Designing an antibody Fv against a bacterial nucleotidyltransferase domain-containing protein

The target sequence is: MQQHDDLQTALALLFDNVPTGSKVSLFGSRARGGARVKSDHDFLVIEPRVRDCFAEMVRLSSLLGSALIPADILVLSESTFQRWRREPNSLANHAWREGRIYESVA

The starting heavy chain (HC) and light chain (LC), each numbered sequentially, are: VH: DVQLQESGPSLVKPSQTLSLTCSVTGDSIFFNFWSWIRKFPGNRLEYMGYVALFEPPQYNPSLKSRISITRDTSKNQYYLDLNSVTTEDTATYYCANFVGRYWGQGTLVTVSA VL: DIVLTQSPATLSVTPGNSVSLSCRASQSIKRYLHWYQQKSHESPRLLIKYASLLMSGIPSRFSGSGSGTDFTLSINSVETEDFGMYFCQQLESQPATFGGGTKLEIK

Computed backbone of the complex, before any changes:
């Protein structure tokens, strides 16, 4: 129960705090399926443009931490995601293959 | 399950290049940002820089002319090269991921003639 | 570079007593501060991320507070395994600098 509540809260917080057109993918224990992806990050956030991925990762992770939701965030730009999604073994490819990409309501 | 291990020489002569390898097991280096951090005698920690697959590396400005951080996804390793070392570069070198959740055991590198 | 000043440099405590360790930033780092413990001959261990979020597996006697420039790590009822070095690290801007550390030692 608390894990599902945290997930819904985390998605709402992320989408309220990222640009329109951003996407969020789940990883780790929340990404159950036939193919197993072992990752330290709970979320991949794909934004249309990103100036500083390090700073954005810190900002979003801290946002979730302030709501007492322990989660690790990885951030990519849309162009980086599209470039790497066809590369086997990449995080972008795993996110594409799993089909668990959520989009913001614009 | 993620483990990091540093490897490389323990003794380097002044003016040479210090080269270290971080071997990562239990996760792909695609999935993180990877850092080098060193601890000097006297317990001072210095953040040296990081690399991610998708971004140019970022370096501490104090080291920018001497440091290179690279990676090899086929070996699941990333690397530190520090040029033109002096005795002031004597330290324990750690590899770690961006959030600081995983650290290697550290490797002491002594710079001495 | 953002400078983190940790105080005191050394803190002597009898086991069972509580302590507070200070980390002060030269400019606002919001809540983007991590706390690490490092015991002799070990790698640093992340205790608290983003000022107050306790990492899984870390005893609840550890807690963090603060925002902006002033941050505190508290250890309620220090145990013998808690002695060692404690470092703060800021993640507001590169380079992600560390504080000078506080040595927690037995009184």
């Amino acid at each position: 129960m608390q894990q599902h509540d945290d997930l819904q809260t985390a998605l709402a917080l992320l989408f309220d705090n990222v640009p329109t057109g951003s996407k969020v993918s789940l990883f780790g224990s929340r990404a159950r399926g036939g193919a197993r992806v072992k990752s330290d990050h709970d979320f991949l956030v794909i934004e249309p443009r990103v100036r500083d991925c390090f700073a954005e990762m810190v900002r979003l992770s801290s946002l979730l931490g302030s709501a007492l939701i322990p989660a690790d965030i990885l951030v990519l730009s849309e162009s980086t995601f599209q470039r790497w999604r066809r590369e086997p073994n990449s995080l972008a490819n795993h996110a594409w293959r799993e089909g668990r990409i959520y989009e913001s309501v614009a | 399950d993620v483990q990091l291990q540093e490897s490389g020489p323990s003794l380097v002569k002044p003016s040479q290049t210090l080269s270290l390898t971080c071997s990562v097991t239990g996760d792909s280096i695609f999935f993180n940002f990877w850092s080098w951090i060193r601890k000097f005698p006297g317990n001072r920690l210095e953040y040296m820089g990081y690399v991610a697959l998708f971004e140019p590396p970022q370096y501490n400005p104090s080291l920018k002319s001497r440091i290179s951080i690279t990676r090899d996804t086929s070996k699941n390793q990333y690397y530190l090269d520090l040029n033109s070392v002096t005795t002031e570069d004597t330290a324990t070198y750690y590899c770690a991921n961006f959030v600081g959740r995983y650290w290697g055991q550290g490797t002491l590198v002594t710079v001495s003639a | 570079d953002i400078v983190l000043t940790q105080s005191p440099a050394t803190l002597s405590v009898t086991p069972g007593n509580s302590v507070s360790l200070s980390c002060r930033a030269s400019q606002s780092i919001k809540r983007y501060l991590h706390w690490y413990q490092q015991k002799s001959h070990e790698s640093p261990r992340l205790l608290i991320k983003y000022a107050s979020l306790l990492m899984s597996g870390i005893p609840s006697r550890f807690s963090g507070s603060g925002s902006g420039t002033d941050f505190t790590l508290s250890i309620n009822s220090v145990e013998t395994e808690d002695f060692g070095m404690y470092f703060c690290q800021q993640l507001e801007s590169q380079p992600a600098t560390f504080g000078g550390g506080t040595k927690l030692e037995i009184k």

All structures here, and all verdicts on whether binding rises, falls or holds, are computed rather than measured.

What happens with HC F33W + LC Y50T, in CDR-H1 and CDR-L2? The variant scores far below its parent, the starting design. In the parent, HC F33 rests against target M57 and L74, and LC Y50 against target S61 and S62. The variant has no reliable placement on the target. Tryptophan may crowd the first site, or threonine may be too short for the second.

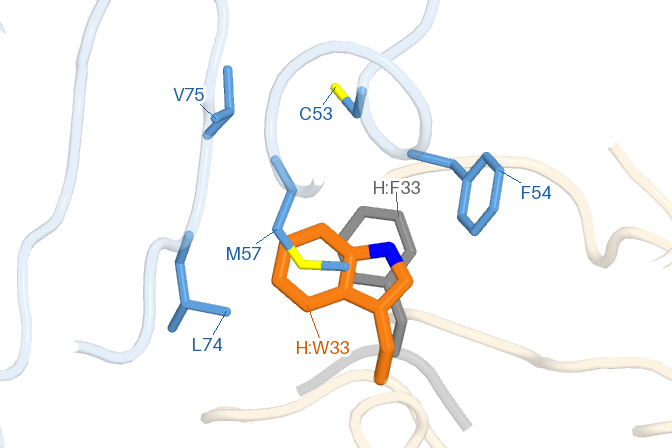
HC F33W is shown near target F54, M57 and L74, with the old side chain gray, the new one orange and the target's residues blue. Dashes in these pictures mark polar contacts in a single prediction; the text follows the consensus of the predictions, so the two can differ.

How does HC Y50H + LC R31Y fare? It is computed to be strongly unfavorable, with no dependable bound structure. HC Y50, in CDR-H2, normally lies against target F54, while LC R31, in CDR-L1, only grazes target S62 and S66. A smaller, more polar histidine could be a poor partner for phenylalanine, but either substitution may be responsible.

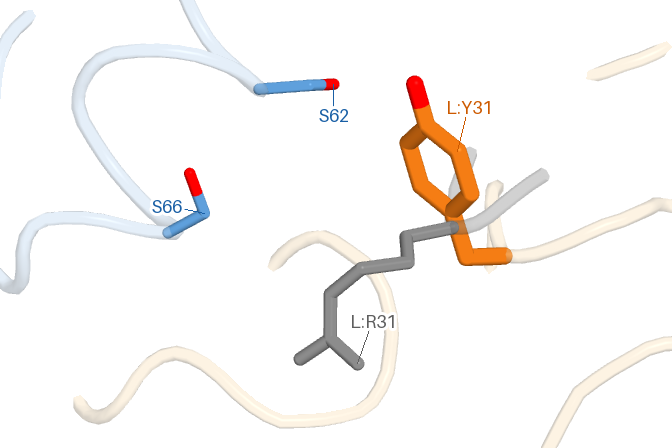
LC R31Y is shown with target S62 and S66.

What about HC F33V + LC R31M? This variant scores below the parent. HC V33 still reaches target M57 but not L74, and LC M31 makes no lasting contact. The binder shifts: LC Y50 gains a hydrogen bond to target S61, but LC K49 loses its salt bridge to target D72 and LC L53 leaves target P70. Valine may be too small to hold the original arrangement.

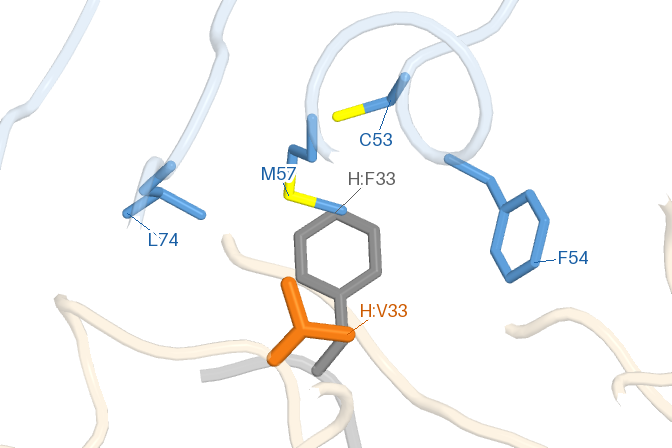
HC F33V is shown with target C53, F54, M57 and L74.

Where does HC F98K + LC L53F land? It falls far below the parent, and its binding mode cannot be resolved. HC F98, in CDR-H3, ordinarily covers target F54 and M57, and LC L53, in CDR-L2, touches target P70. Burying a lysine's charge on that hydrophobic surface is a plausible cost, though the bulkier ring at LC 53 may also matter.

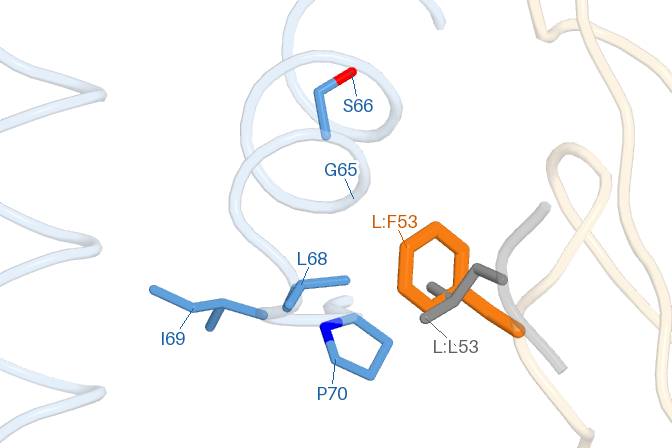
LC L53F is shown with target G65, L68, I69 and P70.

What comes of HC F33R + HC Y50F? The pair is computed to be highly unfavorable and yields no trustworthy complex. Both original rings face the hydrophobic patch of target F54, M57 and L74. Arginine brings a charge there, whereas phenylalanine only removes a hydroxyl, so HC R33 is the likelier culprit, although it is not tested alone.

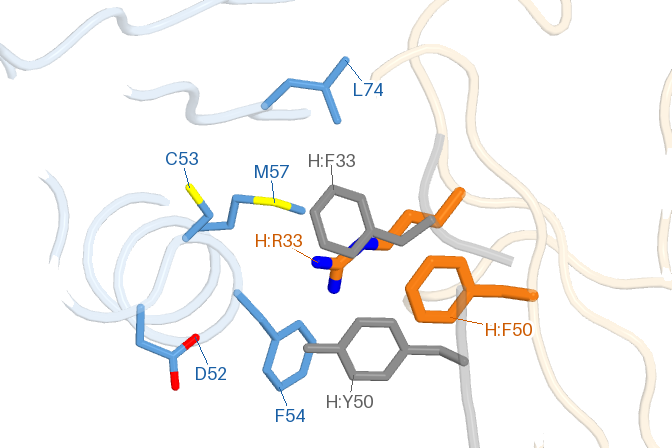
HC F33R and HC Y50F are shown near target F54, M57 and L74.

What do the neighboring CDR-H3 substitutions HC N97D + HC F98L do? They score about level with the parent, which stays in place. HC 97 makes no steady contact in either form, and HC L98 meets target F54 and M57 just as phenylalanine does. Elsewhere, HC F31 loses touch with target H94. Beside the lysine variant, this suggests that HC 98 needs hydrophobic bulk more than an aromatic ring.

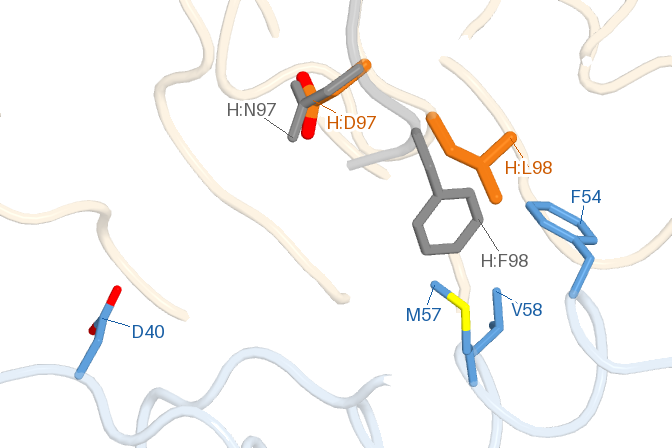
HC F98L and HC N97D are shown with target D40, F54, M57 and V58.

How does the model judge HC F30L + LC K49H? It puts the variant far below the parent and finds no convincing way to dock it. In the parent, HC F30, in CDR-H1, leans on target S90, and the framework residue LC K49 forms a salt bridge with target D72. Histidine is shorter and mostly uncharged, so it probably cannot sustain that bridge, but the leucine's share of the damage is unknown.

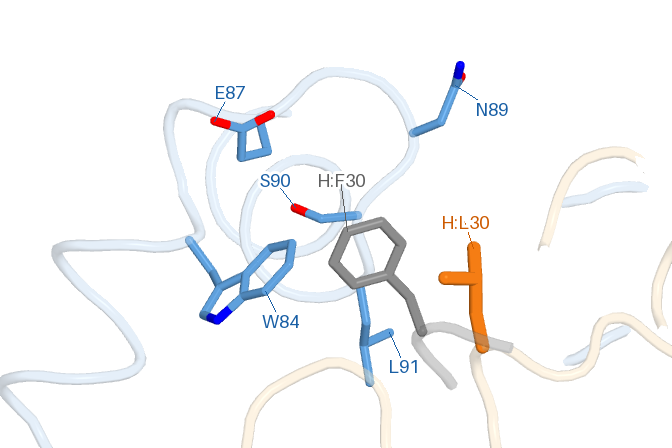
HC F30L is shown with target W84, N89, S90 and L91.

What follows from HC Y102F + LC L91V? The change is computed to be very unfavorable, leaving the binder's position uncertain. HC Y102, in CDR-H3, has no stable target contact to lose, while LC L91, in CDR-L3, sits against target V58. Valine may fall short of that partner or disturb the loop, though these contacts hardly explain so large a drop.

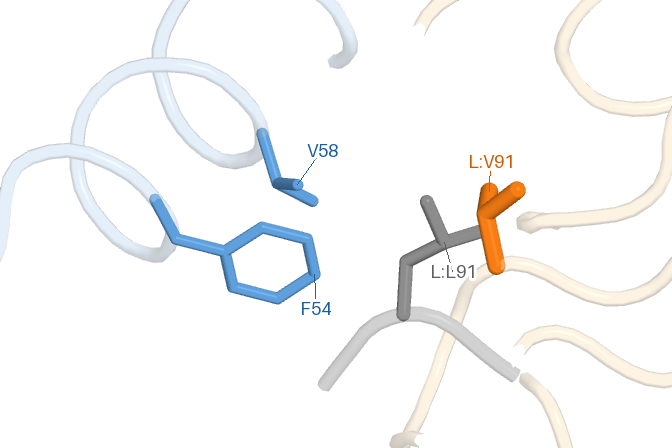
LC L91V is shown with target F54 and V58.

How does HC F33Y + LC L53A compare? It scores below the parent. HC Y33 keeps target M57, gives up L74, and both touches target F54 and hydrogen-bonds to its backbone. LC A53 contacts target G65 in place of P70. Meanwhile HC F54, in CDR-H2, loses target T80 and W84, and HC F98 loses target M57. The lost packing seems to outweigh the new bond, but it cannot be pinned on one substitution.

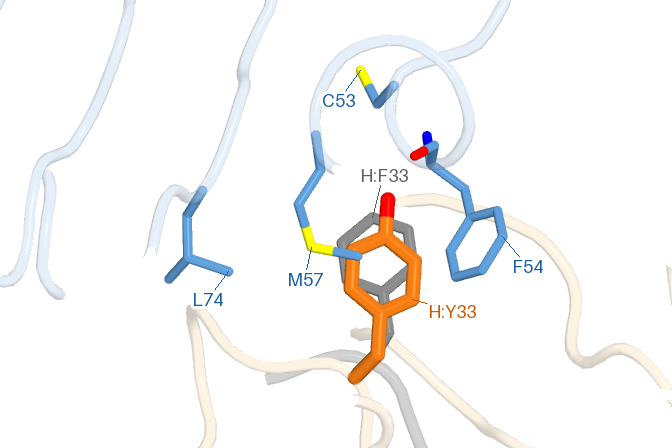
HC F33Y is shown with target C53, F54, M57 and L74.

What is the effect of HC F30S + HC Q58R? The pair is computed to be favorable, and this variant becomes the parent. HC S30 keeps the contact with target S90 and adds hydrogen bonds to the backbone of target N89 and L91. In CDR-H2, where HC Q58 had no steady partner, arginine forms a salt bridge with target D52. A small hydroxyl suits exposed loop backbone, and a long cation suits an acidic residue, so either or both could supply the gain.

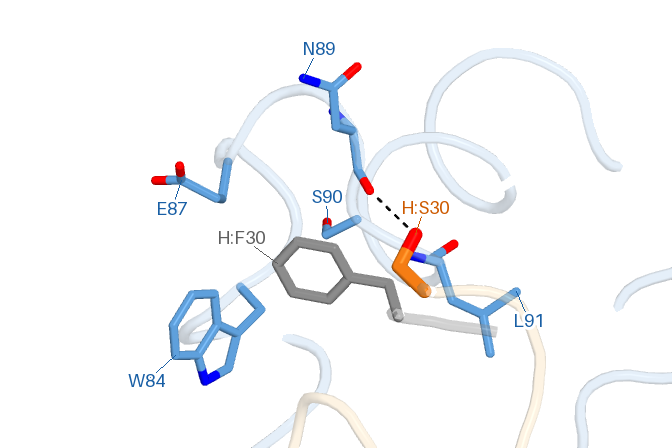
HC F30S is shown with target W84, N89, S90 and L91.

What does HC F31W + LC M55D do to this parent? It is computed to be roughly neutral and is not kept. HC W31, in CDR-H1, retains the phenylalanine's contacts with target L91 and H94 and extends to target F27. In CDR-L2, LC D55 replaces a methionine without steady contacts and sets a negative charge near target D40. The salt bridge from LC K49 to target D72 disappears, as does the bond from HC S30 to target N89. Gains and losses may cancel.

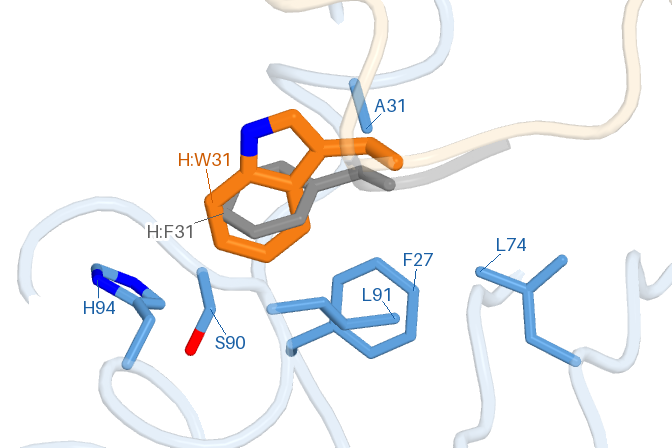
HC F31W is shown with target F27, L91 and H94.

And how about HC F31W + HC R101K? This variant scores about the same as the parent, which is retained. The tryptophan again lies on target L91 and H94, this time without reaching F27. In CDR-H3, HC K101 preserves the arginine's salt bridges to target D40 and D72, though it packs less against D40. Both swaps appear tolerable because they conserve the chemistry, one aromatic and the other positive.

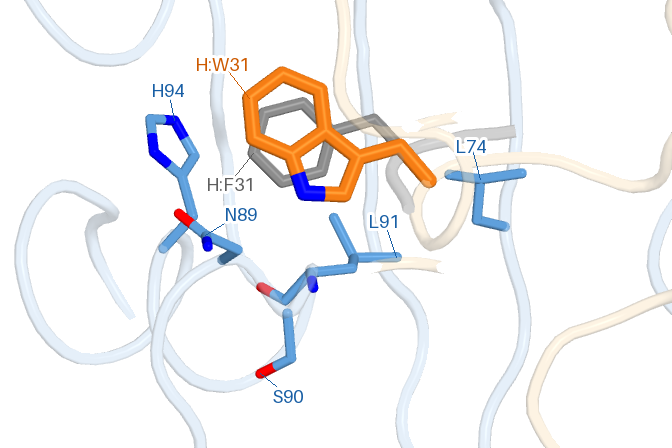
HC F31W is shown with target S90, L91 and H94.

How does HC E55V + LC Y50H turn out? It scores below the parent. HC V55, in CDR-H2, touches target C53 as the glutamate did. LC H50 stays against target S61 and S62 and adds hydrogen bonds to S61 and the backbone of S62. The contacts do not explain the decline, a reminder that extra hydrogen bonds need not improve predicted binding.

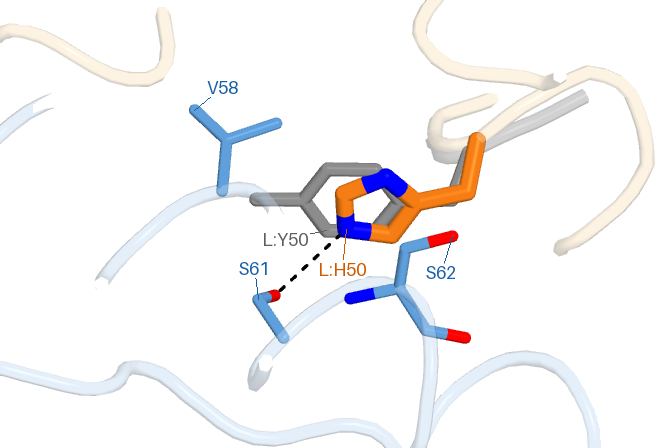
LC Y50H is shown with target V58, S61 and S62.

What happens with HC F31T + LC Y50T? It is computed to be severely unfavorable, and no credible complex emerges. Small threonines replace the ring on target L91 and H94 and the ring on target S61 and S62. Both variants containing LC Y50T drop steeply, which hints that this site needs a broad side chain, though each carries another substitution.

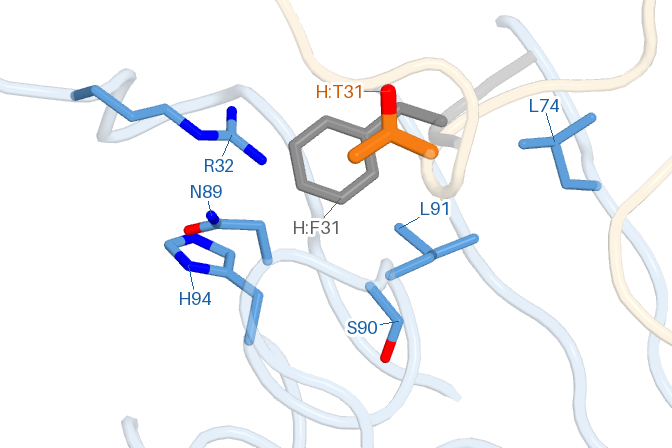
HC F31T is shown with target S90, L91 and H94.

Where does HC F54Y + LC Y32W stand? It scores far below the parent, with no well-defined pose. In the parent, HC F54 nestles among target L76, T80, W84, S90 and L91, while LC Y32, in CDR-L1, lies along target V58, R59 and S62. Both substitutions enlarge a well-surrounded ring. The pocket may have no room for a hydroxyl, or the target helix no room for tryptophan.

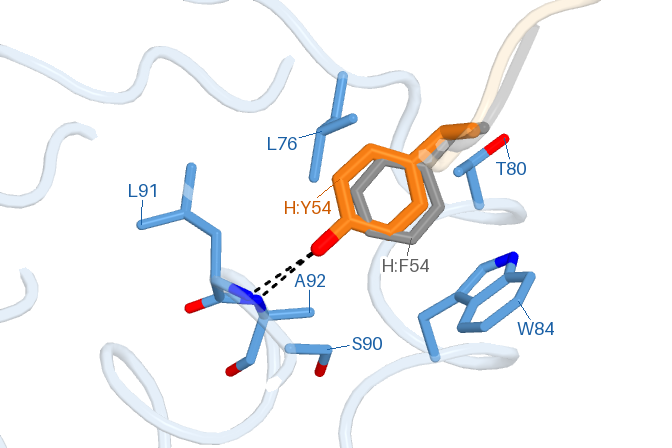
HC F54Y is shown with target L76, T80, W84 and L91.

What does HC F33Y + LC S52R bring? It scores above the parent and is carried forward. In this parent HC F33 touches only target M57, whereas tyrosine spans target F54, M57 and L74. In CDR-L2, LC S52 has no steady contact, but arginine hydrogen-bonds to the backbone of target S66 and lies against L68. LC L53 also gains target G65, although HC E55 leaves target C53 and nears the like-charged D52. Since HC F33Y also appears in a lower-scoring variant, its value may depend on context, or the arginine may provide the gain.

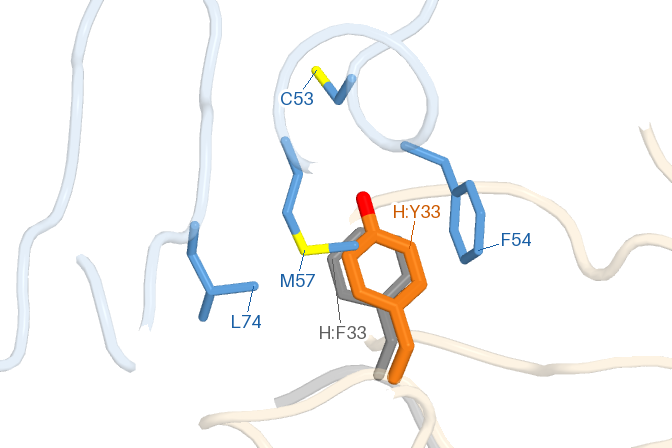
HC F33Y is shown with target C53, F54, M57 and L74.

This last variant is the best overall. It carries HC F30S + HC F33Y + HC Q58R + LC S52R and scores above the starting design, with moderate confidence in its predicted interface.

Its sequence is: VH: DVQLQESGPSLVKPSQTLSLTCSVTGDSISFNYWSWIRKFPGNRLEYMGYVALFEPPRYNPSLKSRISITRDTSKNQYYLDLNSVTTEDTATYYCANFVGRYWGQGTLVTVSA VL: DIVLTQSPATLSVTPGNSVSLSCRASQSIKRYLHWYQQKSHESPRLLIKYARLLMSGIPSRFSGSGSGTDFTLSINSVETEDFGMYFCQQLESQPATFGGGTKLEIK

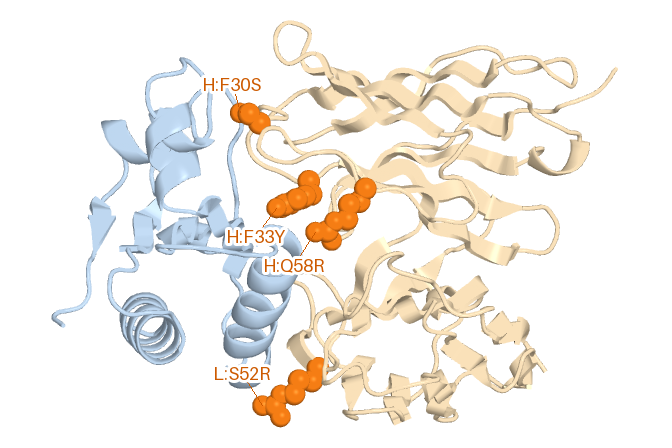
The final complex is shown with the target pale blue, the binder pale orange and the side chains that differ from the start as orange spheres.

What, then, does this target want? Since substitutions come in pairs, the lessons for single positions are inferences. The predictions favor a hydrophobic center over target F54, M57, V58 and L74, formed by phenylalanine or tyrosine at HC 33, tyrosine at HC 50, phenylalanine or leucine at HC 98, and leucine at LC 91. They favor keeping HC F54 in the pocket by target W84, a large aromatic at HC 31 against target L91, LC Y32 and LC Y50 along the helix bearing target S62, and LC L53 by target P70.

Around that center, they favor positive side chains facing the target's acids: HC R58 for D52, and LC K49 for D40 and D72, where arginine or lysine at HC 101 also serves in earlier designs. HC S30 and LC R52 fit as hydrogen-bond donors to the target's backbone. The predictions argue against putting charges on the hydrophobic patch, trimming contact residues to valine, threonine or alanine, enlarging the rings at HC 54 and LC 32 together, and giving up the positive charge at LC 49.